# Side-chain swaps in a nanobody against a Calditrichota thioredoxin-like protein

The target was a thioredoxin-like fold domain-containing protein from Calditrichota.

Target sequence: MFKPYGLDMEAVETKFSALKNEVKLIFFTRESQCIHCKEAKRLYERLASVTHKIKYEKYNFAINAEKDREYNVFAVPALAIIGAKDYGIRYYGYPHGTELNNFIDDLIYVSRAENKLAPKVMRKIQELQKETQLKIFISPVCPYSLSVAKLGLKLAVASDQIRVDIIDAMEFLEIAEKYHVRGIPMTVVNEENSFYGALDDEEYVDALLKLA

Starting nanobody, numbered sequentially rather than by an antibody scheme: QVQLVESGGGSVQAGGSLRLSCAASGSLINIAAYGWFRQAPGKEREGVAALLVSSGKTYYANSVKGRFTVSLDNAKNTVYLQMNSLKPEDTALYYCAAIELSPGGGGMSRMRFYWGQGTQVTVSA

A model of the two together, with the target as the first chain:
């Protein structure tokens, strides 16, 4: 019987047959202050147990401060998702509920690193010649925001110039307030400028290029 | 639309306890989370605790770890912050916040913060 709130590990094992390159899950946490860290740790360890192509490491934020700096992690819980190389993908939050299937698909995308962006979108992103950091504020109850997070992940894989922080705004209310998040999804470009909404791929890249 | 009224602040000695209350009223159907924030004189407002309405999941700032507990009474639409083992560093104006997520146009959910007026907590050495 399928449970709506849990992973079907048989289905996950089947999906993981599509993995190509090794994916490393580097989890940043703090003891006792991260209510979902035990659950997140259990999830990531379980995924790593299914296949040799998923690796798992854990660091204690601030105690392993050199690792926080190496991976550019500024809050916890956080996950660095590393494929054949570090594409600059960071997730702030804990995937749960319907997000879990999207998360599994994201791991497969990073593992394969095969461009799924339309040629016109790729040509536009090639215009980007400047290091670009995206912060994408999402909510698990807003499906539009999850599709923008997936686009951000695809852009990071496609361009060495793009790094992306995907941030669960409900889990990180203080950060959301500090960035004046007034809508979900919200994309912040290089800590300076922002735009709202689940734009289509081409429109999103146009907005990004205008602000970068 | 959403109104928040804090109460329960006051003066206590170090090591004491206080319980803050935040009565929420108005249109609460789209409130996704409640939070407690505080602002000490000369400092930026900081997050203290948060609670997600749908799951009951809670989050706490490192500085209040193990001493503060946030809870929600759905029947009364009242959010509580139980503060134990209080320290002088906890002296601040404490604000309740409600976070609304509602449908917006153009593939967006509108996120709005509603704030109470604050209640003062003073902890003497």
């Amino acid at each position: 019987m399928f449970k709506p709130y849990g992973l079907d590990m048989e289905a996950v094992e089947t999906k993981f047959s599509a993995l190509k390159n090794e994916v490393k899950l580097i989890f940043f946490t703090r003891e006792s202050q991260c209510i979902h860290c035990k659950e997140a740790k259990r999830l990531y360890e379980r995924l790593a147990s299914v296949t040799h192509k998923i690796k798992y490491e854990k660091y204690n934020f601030a105690i392993n401060a050199e690792k926080d700096r190496e991976y550019n992690v500024f809050a916890v819980p956080a996950l660095a998702i590393i494929g054949a190389k570090d594409y600059g993908i960071r997730y702030y939050g804990y995937p749960h509920g319907t997000e879990l299937n999207n998360f599994i698909d994201d791991l497969i995308y990073v593992s394969r690193a095969e461009n799924k962006l339309a040629p016109k979108v790729m040509r536009k992103i090639q215009e980007l010649q400047k290091e670009t950091q995206l912060k994408i504020f999402i909510s698990p109850v807003c499906p539009y925001s999850l599709s923008v997070a997936k686009l951000g992940l695809k852009l990071a894989v496609a361009s060495d110039q793009i790094r992306v922080d995907i941030i669960d705004a409900m889990e990180f209310l203080e950060i959301a307030e500090k960035y004046h998040v007034r809508g979900i999804p919200m994309t912040v470009v290089n800590e300076e400028n922002s735009f709202y909404g689940a734009l289509d791929d081409e429109e999103y890249v146009d907005a990004l290029l205008k602000l970068a | 639309q959403v109104q928040l009224v804090e109460s329960g602040g006051g003066s206590v000695q170090a090591g004491g306890s206080l319980r803050l209350s935040c009565a929420a009223s108005g249109s609460l159907i789209n409130i996704a989370a409640y939070g407690w924030f505080r602002q000490a004189p000369g400092k930026e407002r900081e997050g203290v605790a948060a609670l997600l309405v749908s799951s009951g999941k809670t989050y706490y700032a490192n500085s209040v770890k193990g001493r503060f507990t946030v809870s929600l009474d759905n029947a009364k639409n009242t959010v509580y912050l139980q503060m134990n083992s209080l320290k002088p560093e906890d002296t601040a104006l404490y604000y309740c916040a409600a976070i609304e997520l509602s449908p917006g146009g153009g593939g967006m959910s509108r996120m709005r913060f509603y704030w109470g007026q604050g209640t003062q907590v003073t902890v003497s050495a």

All structures were predicted, and every effect reflects a comparison of modelled interfaces rather than a measurement.

## F113→Y

Computed binding went down with F113→Y in the binder's CDR3. The phenylalanine had rested against E177 in a target helix. Tyrosine adds only a hydroxyl, but the variant could not be placed reliably on the target, so its contacts offered no explanation. The starting sequence remained the working design.

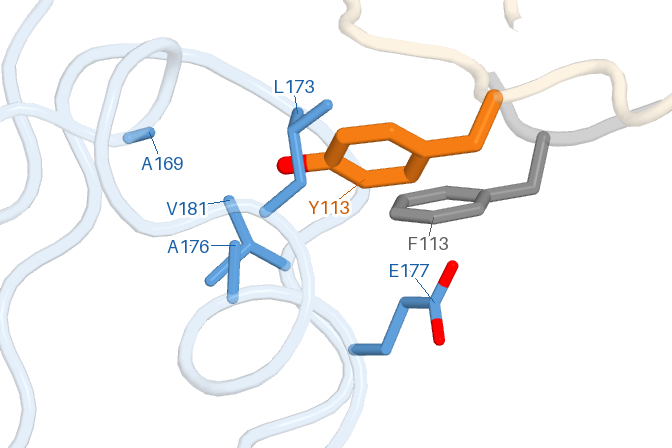
The F113→Y swap is shown near target L173, A176 and E177, with the old side chain gray, the new one orange and target residues blue. Only one of the repeated predictions is pictured each time, with dashes for its possible hydrogen bonds; the description keeps to bonds found in a majority of the models.

## M111→F

The CDR3 swap M111→F was predicted to be helpful. Methionine had lain among target A169, M170, V181, R182 and I184, with a main-chain hydrogen bond to R182. Phenylalanine kept all of this and also reached A176 and G183, suggesting that the ring filled this largely nonpolar pocket more completely. Elsewhere, binder K57 gained a hydrogen bond to target H36. The swap entered the working design.

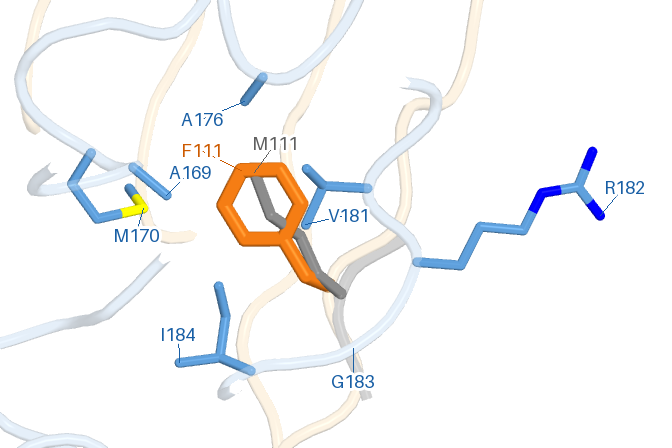
M111→F is shown among target A169, M170, A176 and V181 through I184.

## M108→F

With M108→F in CDR3, the nanobody was less likely to bind, by the model. Both side chains lay against target G183 and Y196, so the ring found no new partner. Binder K57 lost its hydrogen bond to target H36, while binder R45 gained a salt bridge to target E177 and binder K65 a hydrogen bond to the backbone of target Q33. These mixed changes gave no clear cause, and M108 was kept.

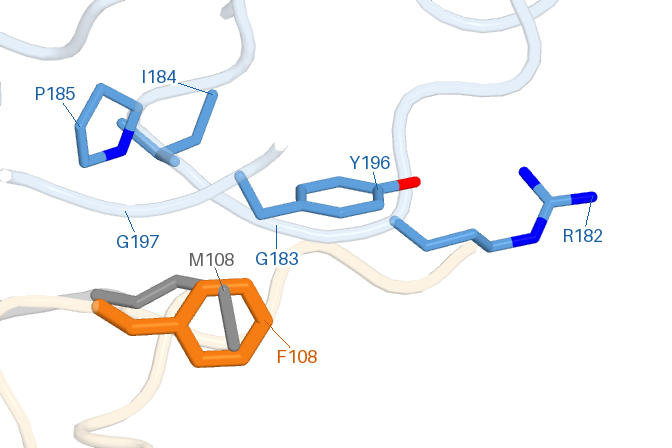
M108→F is shown beside target G183, I184 and Y196.

## G107→P

G107→P, also in CDR3, was expected to reduce affinity. Proline preserved the main-chain hydrogen bond to target A198, and binder L101 gained contact with target I184, but the bond from binder K57 to target H36 disappeared. Proline restricts the backbone, which may have been costly in this glycine-rich loop. The swap was dropped.

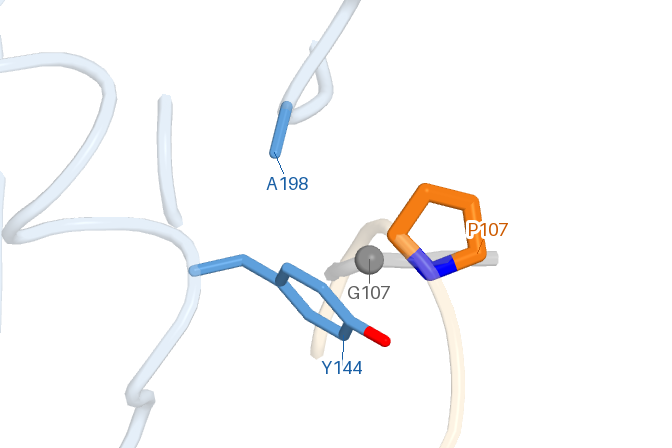
G107→P is shown with target Y144 and A198.

## A32→M/G107→P

Combining A32→M in CDR1 with G107→P sent computed binding sharply down. In the working design, A32 had only grazed target M170, and G107 had bonded to the backbone of target A198. The variant had no dependable binding orientation. Since proline alone had cost less, methionine probably added to the damage, and neither swap was retained.

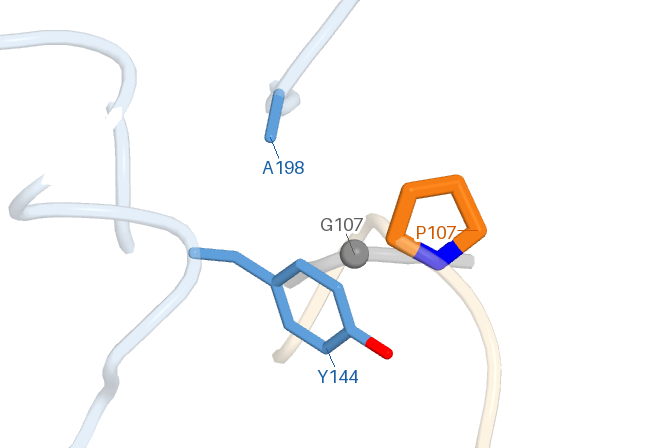
The G107→P swap of this pair is shown near target Y144 and A198.

## A32→M/A50→I

The pair A32→M/A50→I was predicted to be very harmful. The alanines, in CDR1 and CDR2, had made marginal contact with target M170 and L173, respectively. M32 now met target V141 and I50 pressed on L173, while the nanobody shifted position. Hydrogen bonds from binder G47 to target E174 and from binder K57 and Y59 to target H36 were lost, and K57 turned to target Y94, H96 and D168. The added bulk may have displaced the binder, though neither swap was tested alone. The working design stayed unchanged.

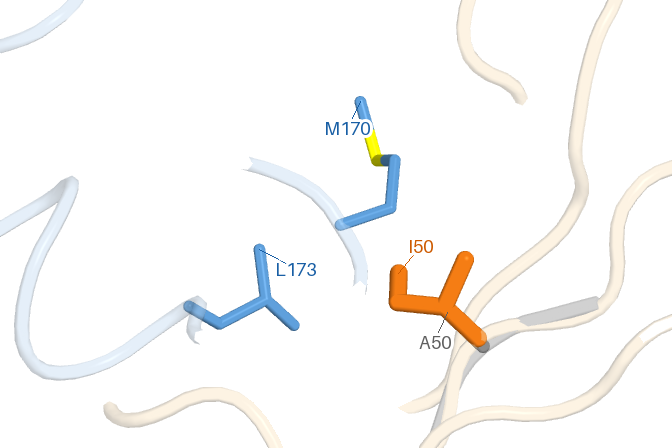
A50→I is shown near target M170 and L173, with the old binder laid onto the new pose.

## Y59→S/F113→I

Computed binding went up with Y59→S/F113→I. In CDR2, serine kept the tyrosine's hydrogen bond and contact with target H36 but gave up E171. In CDR3, isoleucine retained target E177 and added L173, a natural partner for a branched aliphatic side chain.

In the binder framework, R45 formed a salt bridge with target E174, E46 met target Q33, and G47 lost its backbone bond to E174. Binder K57 also left target H36. The gain could not be assigned to either swap alone, and both were carried forward.

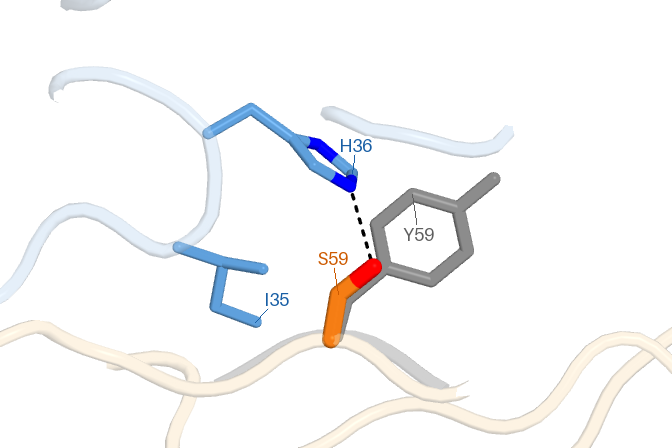
Y59→S is shown beside target I35 and H36, with the old binder superimposed on the new pose.

## M108→L

By the model, M108→L made binding less likely. Leucine maintained the contacts with target G183 and Y196 and even added I184. Because phenylalanine had also fared worse here, the flexible, unbranched methionine may have fitted this surface better than either replacement. It stayed in the working design.

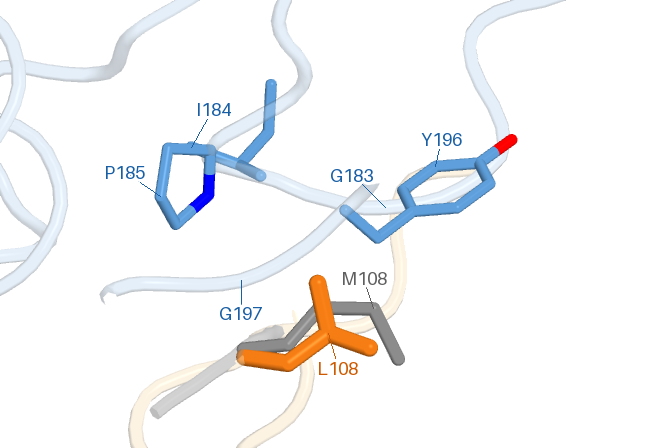
M108→L is shown against target G183, I184 and Y196.

## A32→D/L52→M

A reduction in affinity was expected from A32→D/L52→M. Aspartate made fuller contact with target M170 than alanine had, whereas CDR2 position 52 only brushed M170 before and after. Placing a carboxylate against a nonpolar side chain may have carried a desolvation cost, but the step did not separate the two swaps. Both were discarded.

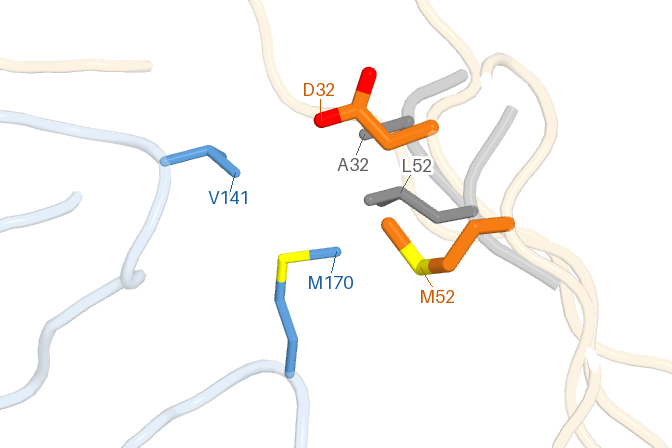
A32→D and L52→M are shown with target V141 and M170.

## F111→K

F111→K was predicted to be strongly harmful. In the working design, the ring sat among target A169, A176, V181, G183 and I184, and its backbone bonded to R182. The lysine variant yielded no trustworthy complex. A buried charge would plausibly be unwelcome in so nonpolar a pocket, and F111 was kept.

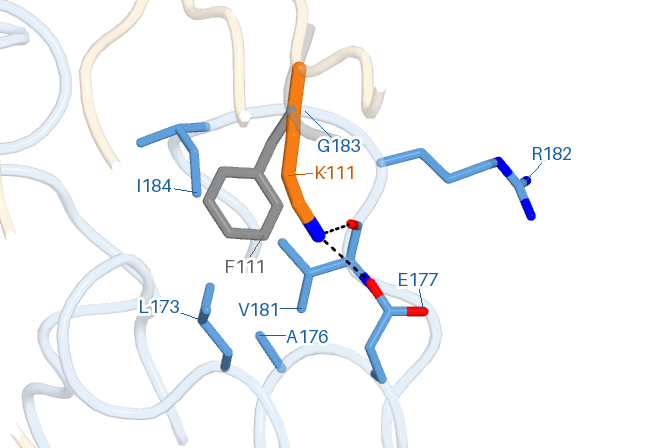
F111→K is shown near target A176, E177, V181 and I184.

## A33→I

Computed binding fell steeply with A33→I in CDR1. Alanine had scarcely reached target M170, and isoleucine settled against it. This seemingly favorable hydrophobic contact did not explain the loss, although branching close to the backbone may have been hard to accommodate. The swap was not adopted.

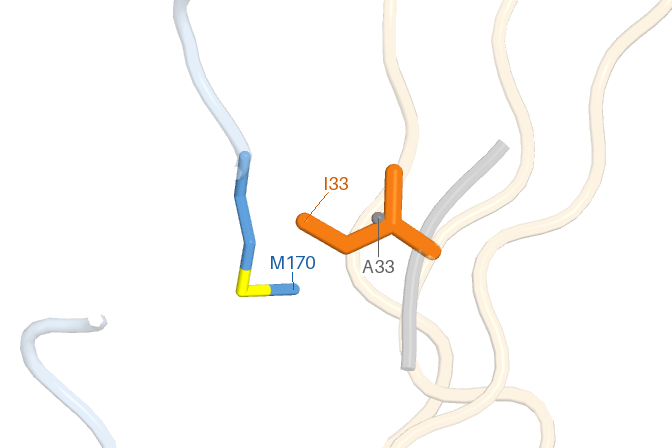
A33→I is shown next to target M170.

## F111→T

The model made the F111→T variant much less likely to bind. No reliable arrangement emerged to compare with the ring's contacts at target A169, A176, V181, G183 and I184. Threonine is uncharged but small and polar, so it probably left much of the pocket empty. The working design retained phenylalanine.

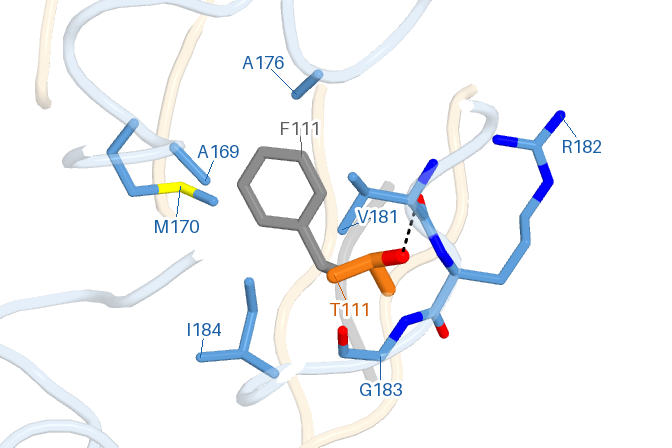
F111→T is shown among target A169, A176, V181 and I184.

## I113→L

I113→L was expected to lower affinity. Both isomers touched target L173 and E177, so the contacts did not account for the difference. The position of the branch may have affected the fit against the helix. I113 remained.

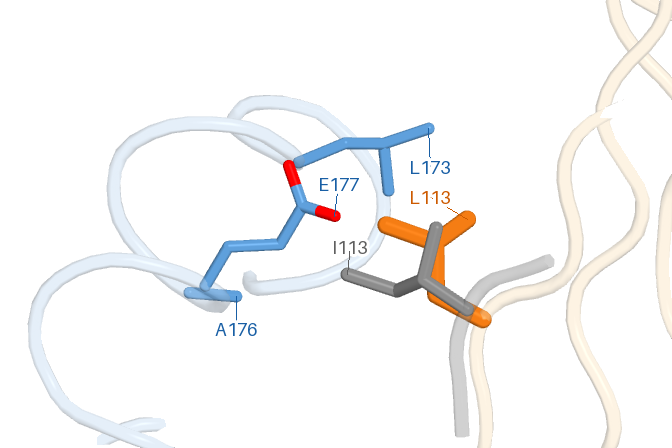
I113→L is shown with target L173, A176 and E177.

## A50→T/F111→L

A large drop in computed binding followed A50→T/F111→L. Position 50 stayed at the edge of contact with target I35. Leucine at 111 held the backbone bond to target R182 and the contact with I184 but lost A169, A176, V181 and G183. Binder W115 also parted from target L173. An underfilled pocket was consistent with the other variants at 111, though a contribution from T50 could not be excluded. Neither swap was kept.

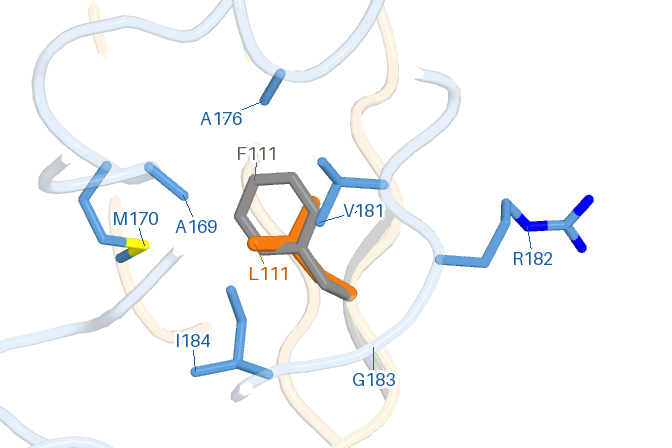
F111→L is shown with target A169, A176 and V181 through I184.

## G107→S

The prediction for G107→S was a harmful effect. Serine kept the main-chain bond to target A198 and added contacts with Y144 and A198. As with proline, preserving that bond was not enough, which suggested that the loop benefited from glycine's conformational freedom. G107 was retained.

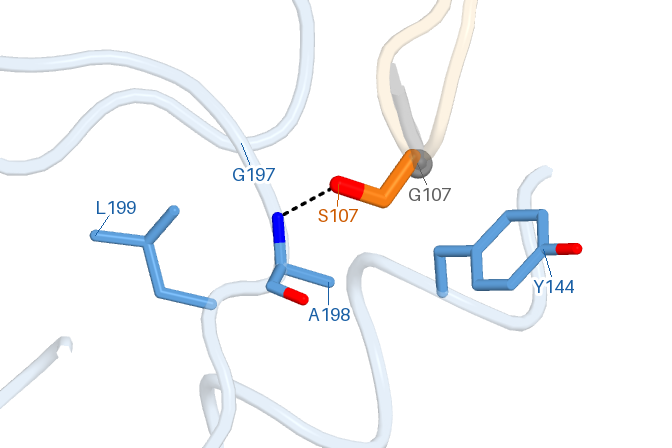
G107→S is shown near target Y144, G197, A198 and L199.

## A33→Q

A33→Q was expected to enhance affinity. Where alanine had made only glancing contact, binder Q33 lay against target M170 and hydrogen-bonded to its backbone. Isoleucine had also reached M170, so the benefit probably came from glutamine's polar tip and slender stem rather than from added size alone. The swap joined the working design.

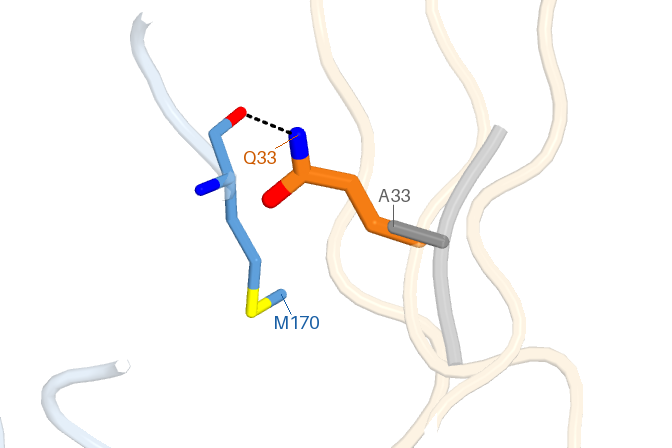
A33→Q is shown beside target M170.

## A33→Q/Y59→S/M111→F/F113→I

The best design overall carried these four swaps and was, by the model, far more likely to bind than the starting nanobody. Its interface was predicted with confidence.

Final sequence: QVQLVESGGGSVQAGGSLRLSCAASGSLINIAQYGWFRQAPGKEREGVAALLVSSGKTSYANSVKGRFTVSLDNAKNTVYLQMNSLKPEDTALYYCAAIELSPGGGGMSRFRIYWGQGTQVTVSA

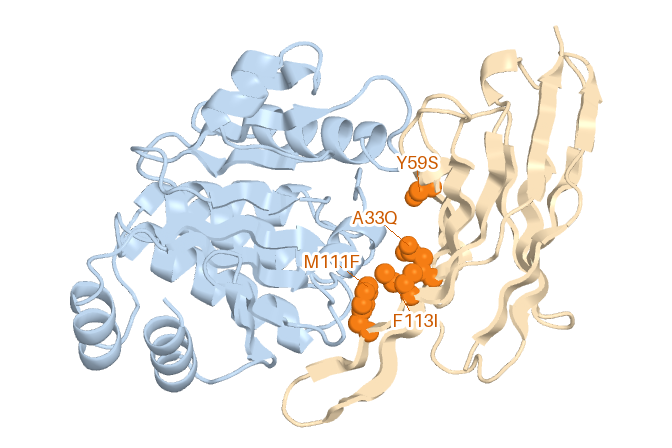
The whole final complex is shown with the target pale blue, the binder pale orange and the side chains that differ from the start as orange spheres.

## What the predictions favored

CDR3 carried much of the modelled interface, with main-chain hydrogen bonds from binder G107, S109 and F111 to target A198, I184 and R182, respectively. The predictions favored a large aromatic side chain at 111, in the pocket lined by target A169, A176, V181, G183 and I184. They also preferred glycine at 107, flexible methionine at 108 against target G183 and Y196, and isoleucine over leucine at 113 against target L173 and E177.

Around this core, they favored glutamine at binder position 33, bonding to the backbone of target M170. Serine at 59, tested only together with I113, maintained a hydrogen bond to target H36. Binder F37, I99 and W115 covered target L173, and binder R45 paired with target E174, although none of these was varied.

The predictions disfavored charged or smaller residues at 111, proline or serine at 107, a ring or branch at 108, tyrosine at 113 and isoleucine at 33. Larger residues at 32 and 50 also fared poorly, but were tried only in pairs. Extra contact alone repeatedly failed to raise computed binding, which appeared to depend more on matching side-chain shape and polarity to each patch of the target.